# Antibody Fv variants against small ribosomal subunit protein bS6

The target is small ribosomal subunit protein bS6 from Francisella tularensis subsp. tularensis.

Target sequence: MKHYEVVLMIHPDQSDQLDAMLGKYRGIIEEKGGKIHRFEDWGRRQLAYPIEKLHKAHYVLFNIECPTESLEKLQESLRYNDAILRRLVIATKEAITEPSVMMESNEKEVI

Starting Fv, numbered sequentially along each chain: VH: EVTLKESGPALVKPTQTLTLTCTFSGFSLGASDVKAGWIRQPPGKALEWLANIMFYDSKYYNPSLKNRLTISKDTSKNQVVLTMTNMDPVDTATYYCARILSLAFDVWGQGTMVTVSS VL: DIQMTQSPSSLSASVGDRVTITCLASEDIYRQLAWYQQKPGKAPKLLIYAAKKLQSGVPSRFSGSGSGTDYTLTISSLQPEDFATYYCQQGDSRTKTFGGGTKVEIK

Backbone model:
């Protein structure tokens, strides 16, 4: 089990497919005992540079713990999804569960 | 078949806190995949979105009301709960809960009328 | 915050008429737009999502179109059960905004 941070940049016209994509990717992560420790939806955000003539992308963040085998399967699935414009995968030392700064502007937490 | 039902008080006094409960039938709110929201409608007026609870308990609020709203889930009771503080007569409305699918509200409860008056 | 301007606010039409309702967003919403029908005393019902995708069980006389900021709901041949108020809704993943509604009345 290793820890990773994954950022996806999704085609902004495909935001309605996010539920189906996330169901698929959660399945890949969890099938061998992995876990998602944090998920954040950052919405459609302006790109610093156009990608395929697009000026915005839909950003999502995952912090996951899974076997290397599960990460490899996830990356293969992401590679063949035309809706994924870019992906960034970084190894991390530990689970990250606290909200990132990207969530501060709109979310109110009450337990 | 999925159905939703709102429950809560029909009458609330100004300054009180409103708590509304949405109970799901035919659908489990399972640990991490519930997606639901609350919408209200003052009599004779347009729909107004209040709050969503999304994938992995992510919560989003109408910016104009976010300091008054709290959304949560209780998976043991198959419920989504909305709390709205400091109620005022202008908050008199029918309150709906709805399931979110594909960024739209695909299944709605029948609504519950909440009147705020002294 | 994305503003949704719906027009007209009301219209009168006869059974069999072609009806169009428009919704204008204050910025590009990338076709993430839904249409709802609401009859008096009832909850709204989803008709169209993602601008043009027809919800299951909705008659094919309903169609959606548009991109960018400009979106349209069309009823190709108005039926008696279609007299209702219609709302558009932009579907950002983090926030939602409804249009002001269009009341379709019997002429």

All structures and outcomes here are computed predictions, and none has been confirmed by experiment.

## The VH loops and CDR-L1

The first variant combines VH Y56R in CDR-H2 with VH S102K in CDR-H3, and its predicted binding falls far below that of the starting design. Originally, VH Y56 rests against target R26, I36 and F39 and hydrogen-bonds to E30, while VH S102 contacts target D16 and D19. The variant cannot be placed reliably on the target, so its contacts are unknown and neither substitution can be singled out. The start remains the working design.

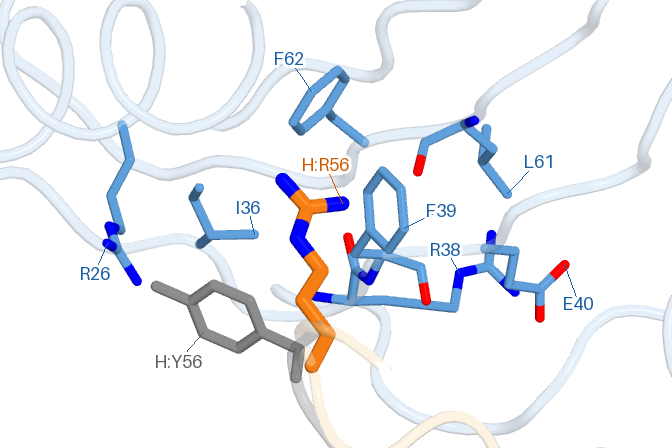
VH Y56R overlaid on the earlier pose near target R26, I36 and F39, with the old side chain gray, the new one orange and target residues blue. These views use one predicted model apiece and draw its polar contacts as dashes; the text follows the consensus of the predictions, so the two can differ.

For VH S32W in CDR-H1, predicted binding is higher. Serine only grazes R26 on a target helix, whereas tryptophan packs against it. The broad ring probably suits the long arginine side chain well enough to offset the accompanying loss of the salt bridge between VH D33 and target R26. This variant becomes the working design.

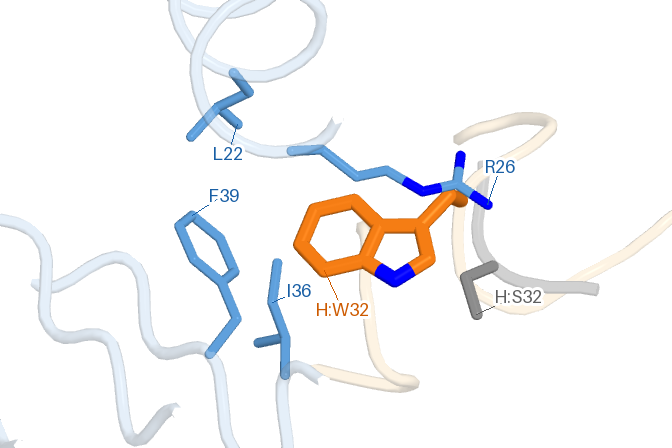
VH S32W beside target L22, R26, I36 and F39.

Introduced into the working design, VL R31I in CDR-L1 produces essentially no change in modelled binding. A salt bridge with target D13 gives way to packing on the same loop residue, and VL Q32 loses its hydrogen bond to the target D16 backbone. The charge pair appears dispensable, but the working design stays as it is.

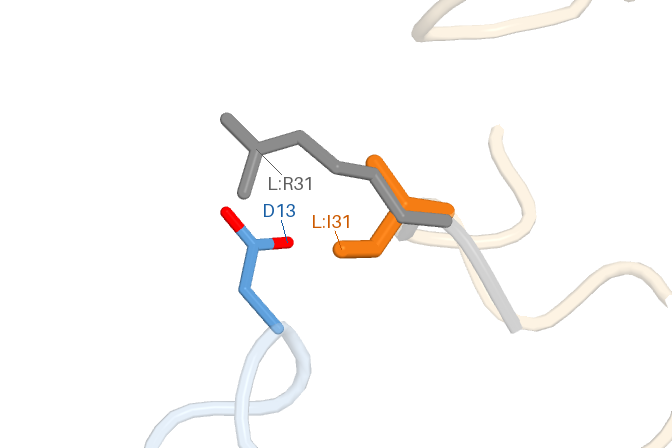
VL R31I beside target D13.

## Target D16, D19 and the I36 to F39 segment

Given VH S102L, the variant is expected to fall far short of the working design in binding. Serine lies against target D16 and hydrogen-bonds to its backbone. Leucine loses these contacts and keeps only the bond from its own backbone to target D19. It may fit this polar stretch of helix poorly, although the contacts alone do not account for so large a drop. Serine is retained.

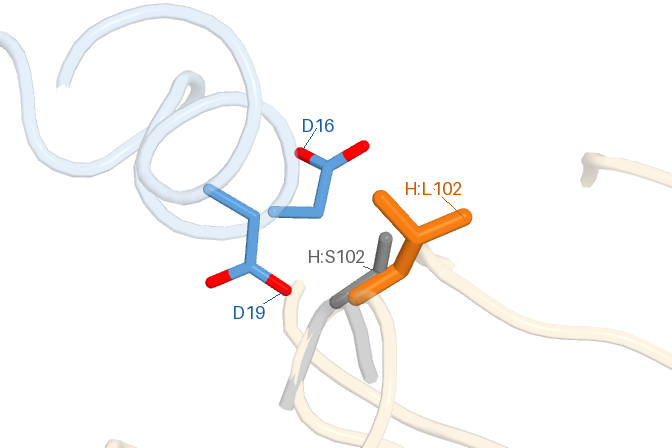
VH S102L with target D16 and D19.

The variant carrying VH Y56L and VH L101G underperforms the working design in predicted binding. VH Y56 now lies along target I36, H37, R38 and F39 and hydrogen-bonds to the I36 backbone, while leucine reaches only I36. In CDR-H3, glycine removes the packing of VH L101 on target D19, though VH K35 gains packing there. Either loss of side-chain surface could be responsible, and the pair is set aside.

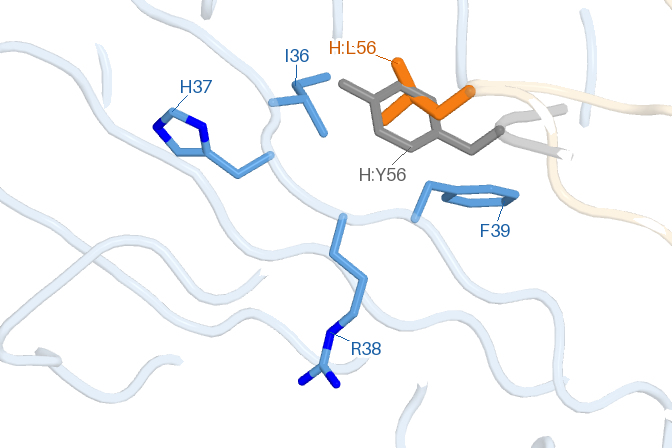
VH Y56L along target I36, H37, R38 and F39.

For VH K35H in CDR-H1 together with VH L101Y, computed binding is roughly steady. Histidine replaces the lysine's salt bridge to target D19 with a hydrogen bond, and tyrosine sits against D19 as leucine does. VH D33 gains contact with target D19, while VL S93 loses packing on target D41. The aspartate seems to accept different sets of partners. Neither substitution is kept.

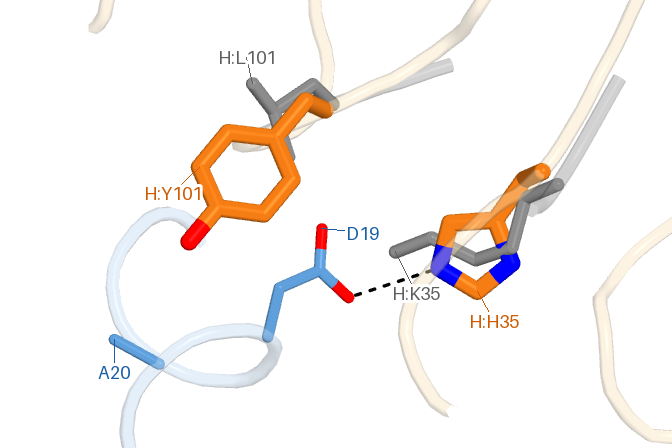
VH L101Y and VH K35H near target D19 and A20.

## Target K56 and the D41 to R45 strand

Placing VL E27Q in CDR-L1 produces a large loss in predicted binding. Glutamate forms a salt bridge with target K56, which the similarly sized but neutral glutamine hardly reaches. Nearby contacts shift too: VL Y30 leaves target P12 and R44, VL Q32 loses its bond to the target D13 backbone, and VL Q32 and D92 gain contacts with target R44. The negative charge plausibly helps hold the loop in position, and glutamate stays.

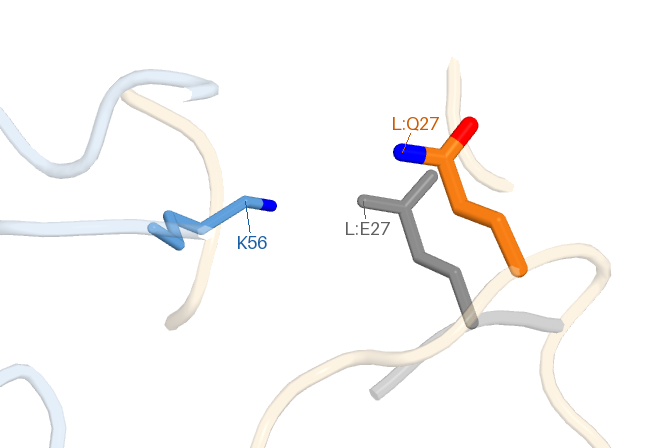
VL E27Q beside target K56.

With VH Y60S in CDR-H2, the variant is expected to bind about as well as the working design. Tyrosine hydrogen-bonds to the target D41 backbone and lies against M103 and N106, whereas serine merely brushes N106. Changes in CDR-L3 may compensate, since VL D92 meets target R44, and VL R94 meets target M103 while leaving the like-charged target R45. The working design keeps tyrosine.

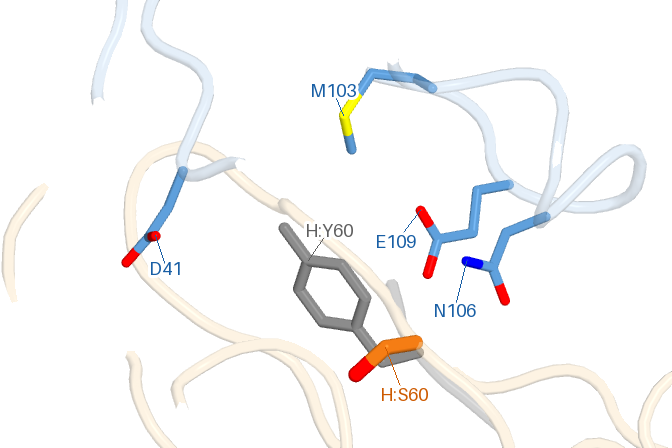
VH Y60S near target D41, M103 and N106.

The variant pairing VL E27F with VL R94Y underperforms the working design by a wide margin in modelled binding. Phenylalanine gives up the salt bridge to target K56 and finds no stable contact. Tyrosine removes a positive charge near target R45 but also loses the arginine's packing on target W42, only skimming D41, G43 and N106. The result agrees with a need for charge at VL 27, although either substitution may contribute. Both are dropped.

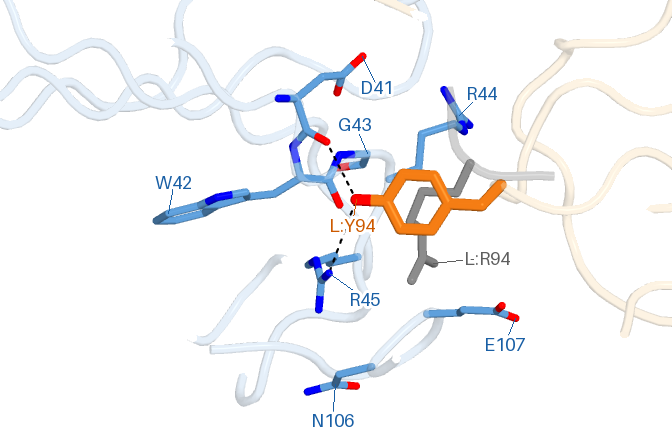
VL R94Y near target D41, W42, G43, R45 and N106.

## Around target F39, and CDR-L3

For VH W32F, predicted binding is about level. Phenylalanine preserves the packing on target R26 and also touches L22, while VL D92 gains contact with target G43. A smaller aromatic ring thus appears to serve equally well against this helix. Tryptophan remains in the working design.

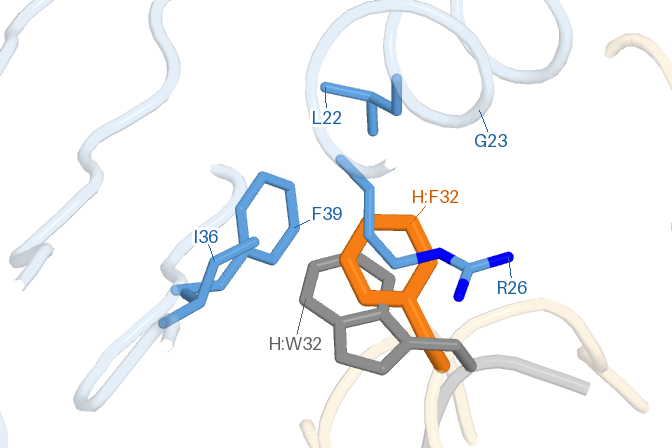
VH W32F facing target L22, G23 and R26.

Introduced together, VH S58N in CDR-H2 and VL T95L in CDR-L3 produce a gain in computed binding. Serine has only glancing contact with target F39 and M103, whereas asparagine hydrogen-bonds to the backbone of target F39 and D41. An amide can both donate and accept hydrogen bonds, which suits an exposed strand backbone. VL 95 makes no consistent target contact as either residue, though nearby VL D92 gains packing on target G43. The asparagine offers the more direct explanation, but an indirect effect of the leucine cannot be excluded. Both enter the working design.

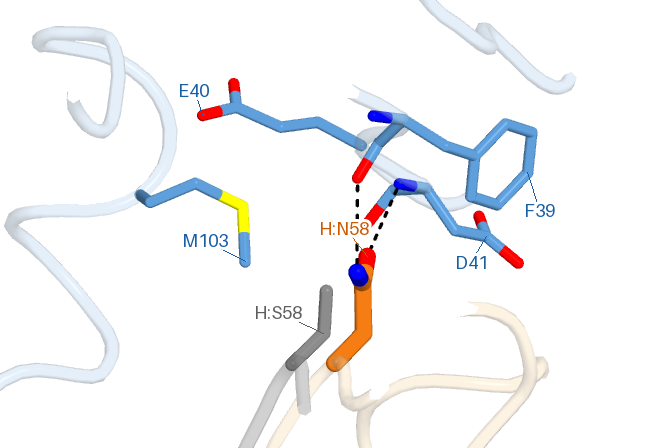
VH S58N alongside target F39, E40, D41 and M103.

## The VL loops and the target's acidic helix

Given VL I29W and VL Q32E in CDR-L1, the variant is expected to bind far less well than the working design. VL Q32 hydrogen-bonds to the backbone of target P12, D13 and D16 and to the D16 side chain. Glutamate loses this network and forms a salt bridge with target R44 instead. Tryptophan adds packing and a backbone-mediated bond to R44, which isoleucine scarcely touches, while VH L103 loses contact with target D16. A carboxylate probably fits badly among the target's aspartates, though the two substitutions are not tested separately. Neither is adopted.

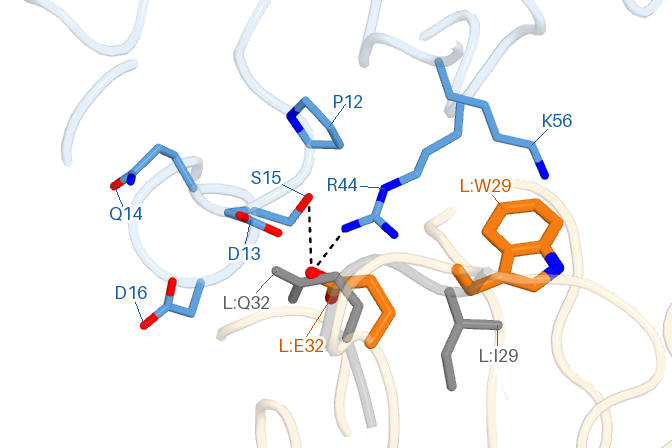
VL Q32E and VL I29W among target P12, D13, S15, D16 and R44.

Predicted binding of the variant with VL Y30F and VL D92Y lags far behind the working design. Before the change, VL Y30 sits against target P12, D13, R44 and K56, and VL D92 contacts target G43 and R44 and bonds to the R44 backbone. One substitution removes a hydroxyl, and the other exchanges a small acid for a bulky ring. No dependable bound arrangement emerges, so the cause is unresolved, and the pair is discarded.

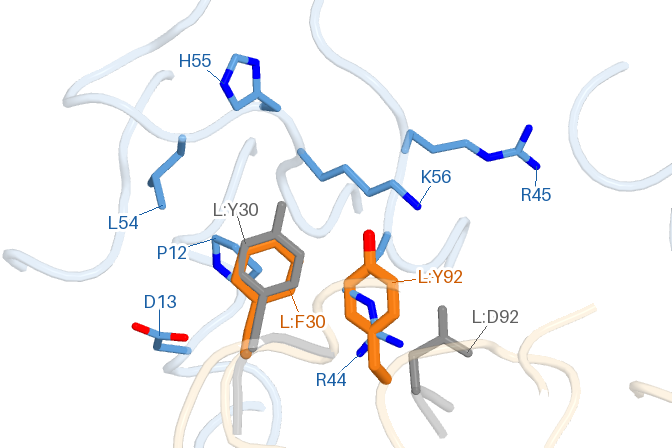
VL Y30F and VL D92Y overlaid on the earlier pose near target P12, D13, R44 and K56.

For VH K35R combined with VL R31I, modelled binding is higher. Arginine maintains the salt bridge to target D19, and isoleucine again trades a salt bridge with target D13 for packing. VH Y56 gains contact with target L22, while VL Y30, Q32 and Q90 give up contacts with target D13, the D16 backbone and R44, respectively. Because VL R31I alone is about neutral, the arginine may be responsible, perhaps through a better fit of its forked tip to the carboxylate. That comparison comes from an earlier background, however, so the gain belongs to the pair. Both are carried forward.

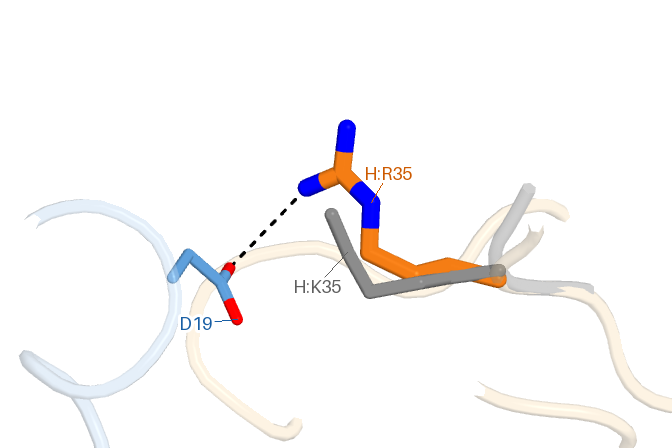
VH K35R facing target D19.

Adding VL A50Y in CDR-L2 and VL G91Y in CDR-L3 produces a large loss in predicted binding. Alanine fits against target D16, and glycine lies just within reach of target R44. Large rings may crowd these sites, but the variant's placement is too uncertain to show this. The small residues stay.

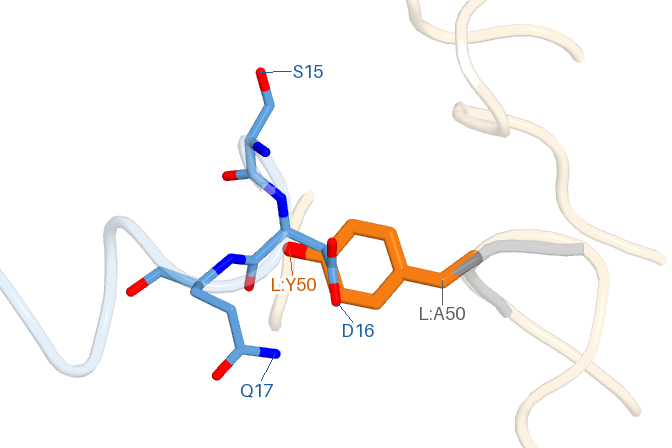
VL A50Y overlaid on the earlier pose near target S15, D16 and Q17.

With VH S102H, the variant is expected to roughly equal the working design in binding. Histidine keeps the backbone bond to target D19 and loses the serine's contacts with target D16, while VH N58 loses packing on target M103. Leucine forfeits the same D16 contacts and fares far worse, so their loss alone cannot explain the outcomes at this position. Histidine's polarity or the changed background may make the difference. Serine is retained.

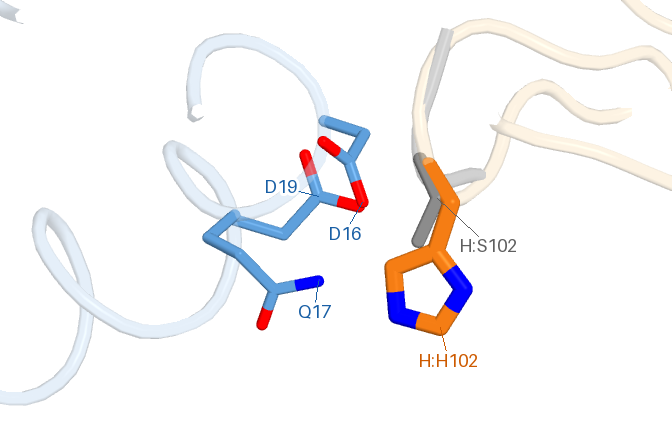
VH S102H with target D16, Q17 and D19.

## The interface as a whole

The best design overall carries VH S32W, K35R and S58N with VL R31I and T95L. Its predicted binding is far better than that of the start, and its interface is modelled with confidence.

Final sequence: VH: EVTLKESGPALVKPTQTLTLTCTFSGFSLGAWDVRAGWIRQPPGKALEWLANIMFYDNKYYNPSLKNRLTISKDTSKNQVVLTMTNMDPVDTATYYCARILSLAFDVWGQGTMVTVSS VL: DIQMTQSPSSLSASVGDRVTITCLASEDIYIQLAWYQQKPGKAPKLLIYAAKKLQSGVPSRFSGSGSGTDYTLTISSLQPEDFATYYCQQGDSRLKTFGGGTKVEIK

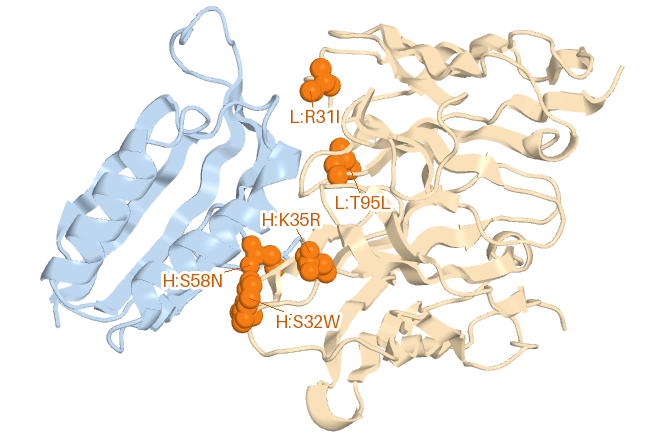
The final complex, with the target pale blue, the binder pale orange and side chains that differ from the start shown as orange spheres.

Along the target's helix, the predictions favor an aromatic ring at VH 32 against target L22 and R26, and a partner for target D19 at VH 35, where the best design has arginine. Along the neighboring strand, they favor aromatic packing from VH F55 and Y56, together with an amide at VH 58 that bonds to the target backbone. In VL, they favor an acid at position 27 for target K56, and retention of Y30 and the hydrogen-bonding Q32 beside target P12 to D16.

VL 31 and VH 60 appear more tolerant, and VH 102 accepts serine or histidine. The predictions most clearly disfavor neutralizing VL E27 and placing leucine at VH 102. On the less direct evidence of paired substitutions, they also argue against positive charges at VH 56 and 102, smaller side chains at VH 56 and 101, an acid at VL 32, and bulky rings at VL 50, 91 and 92.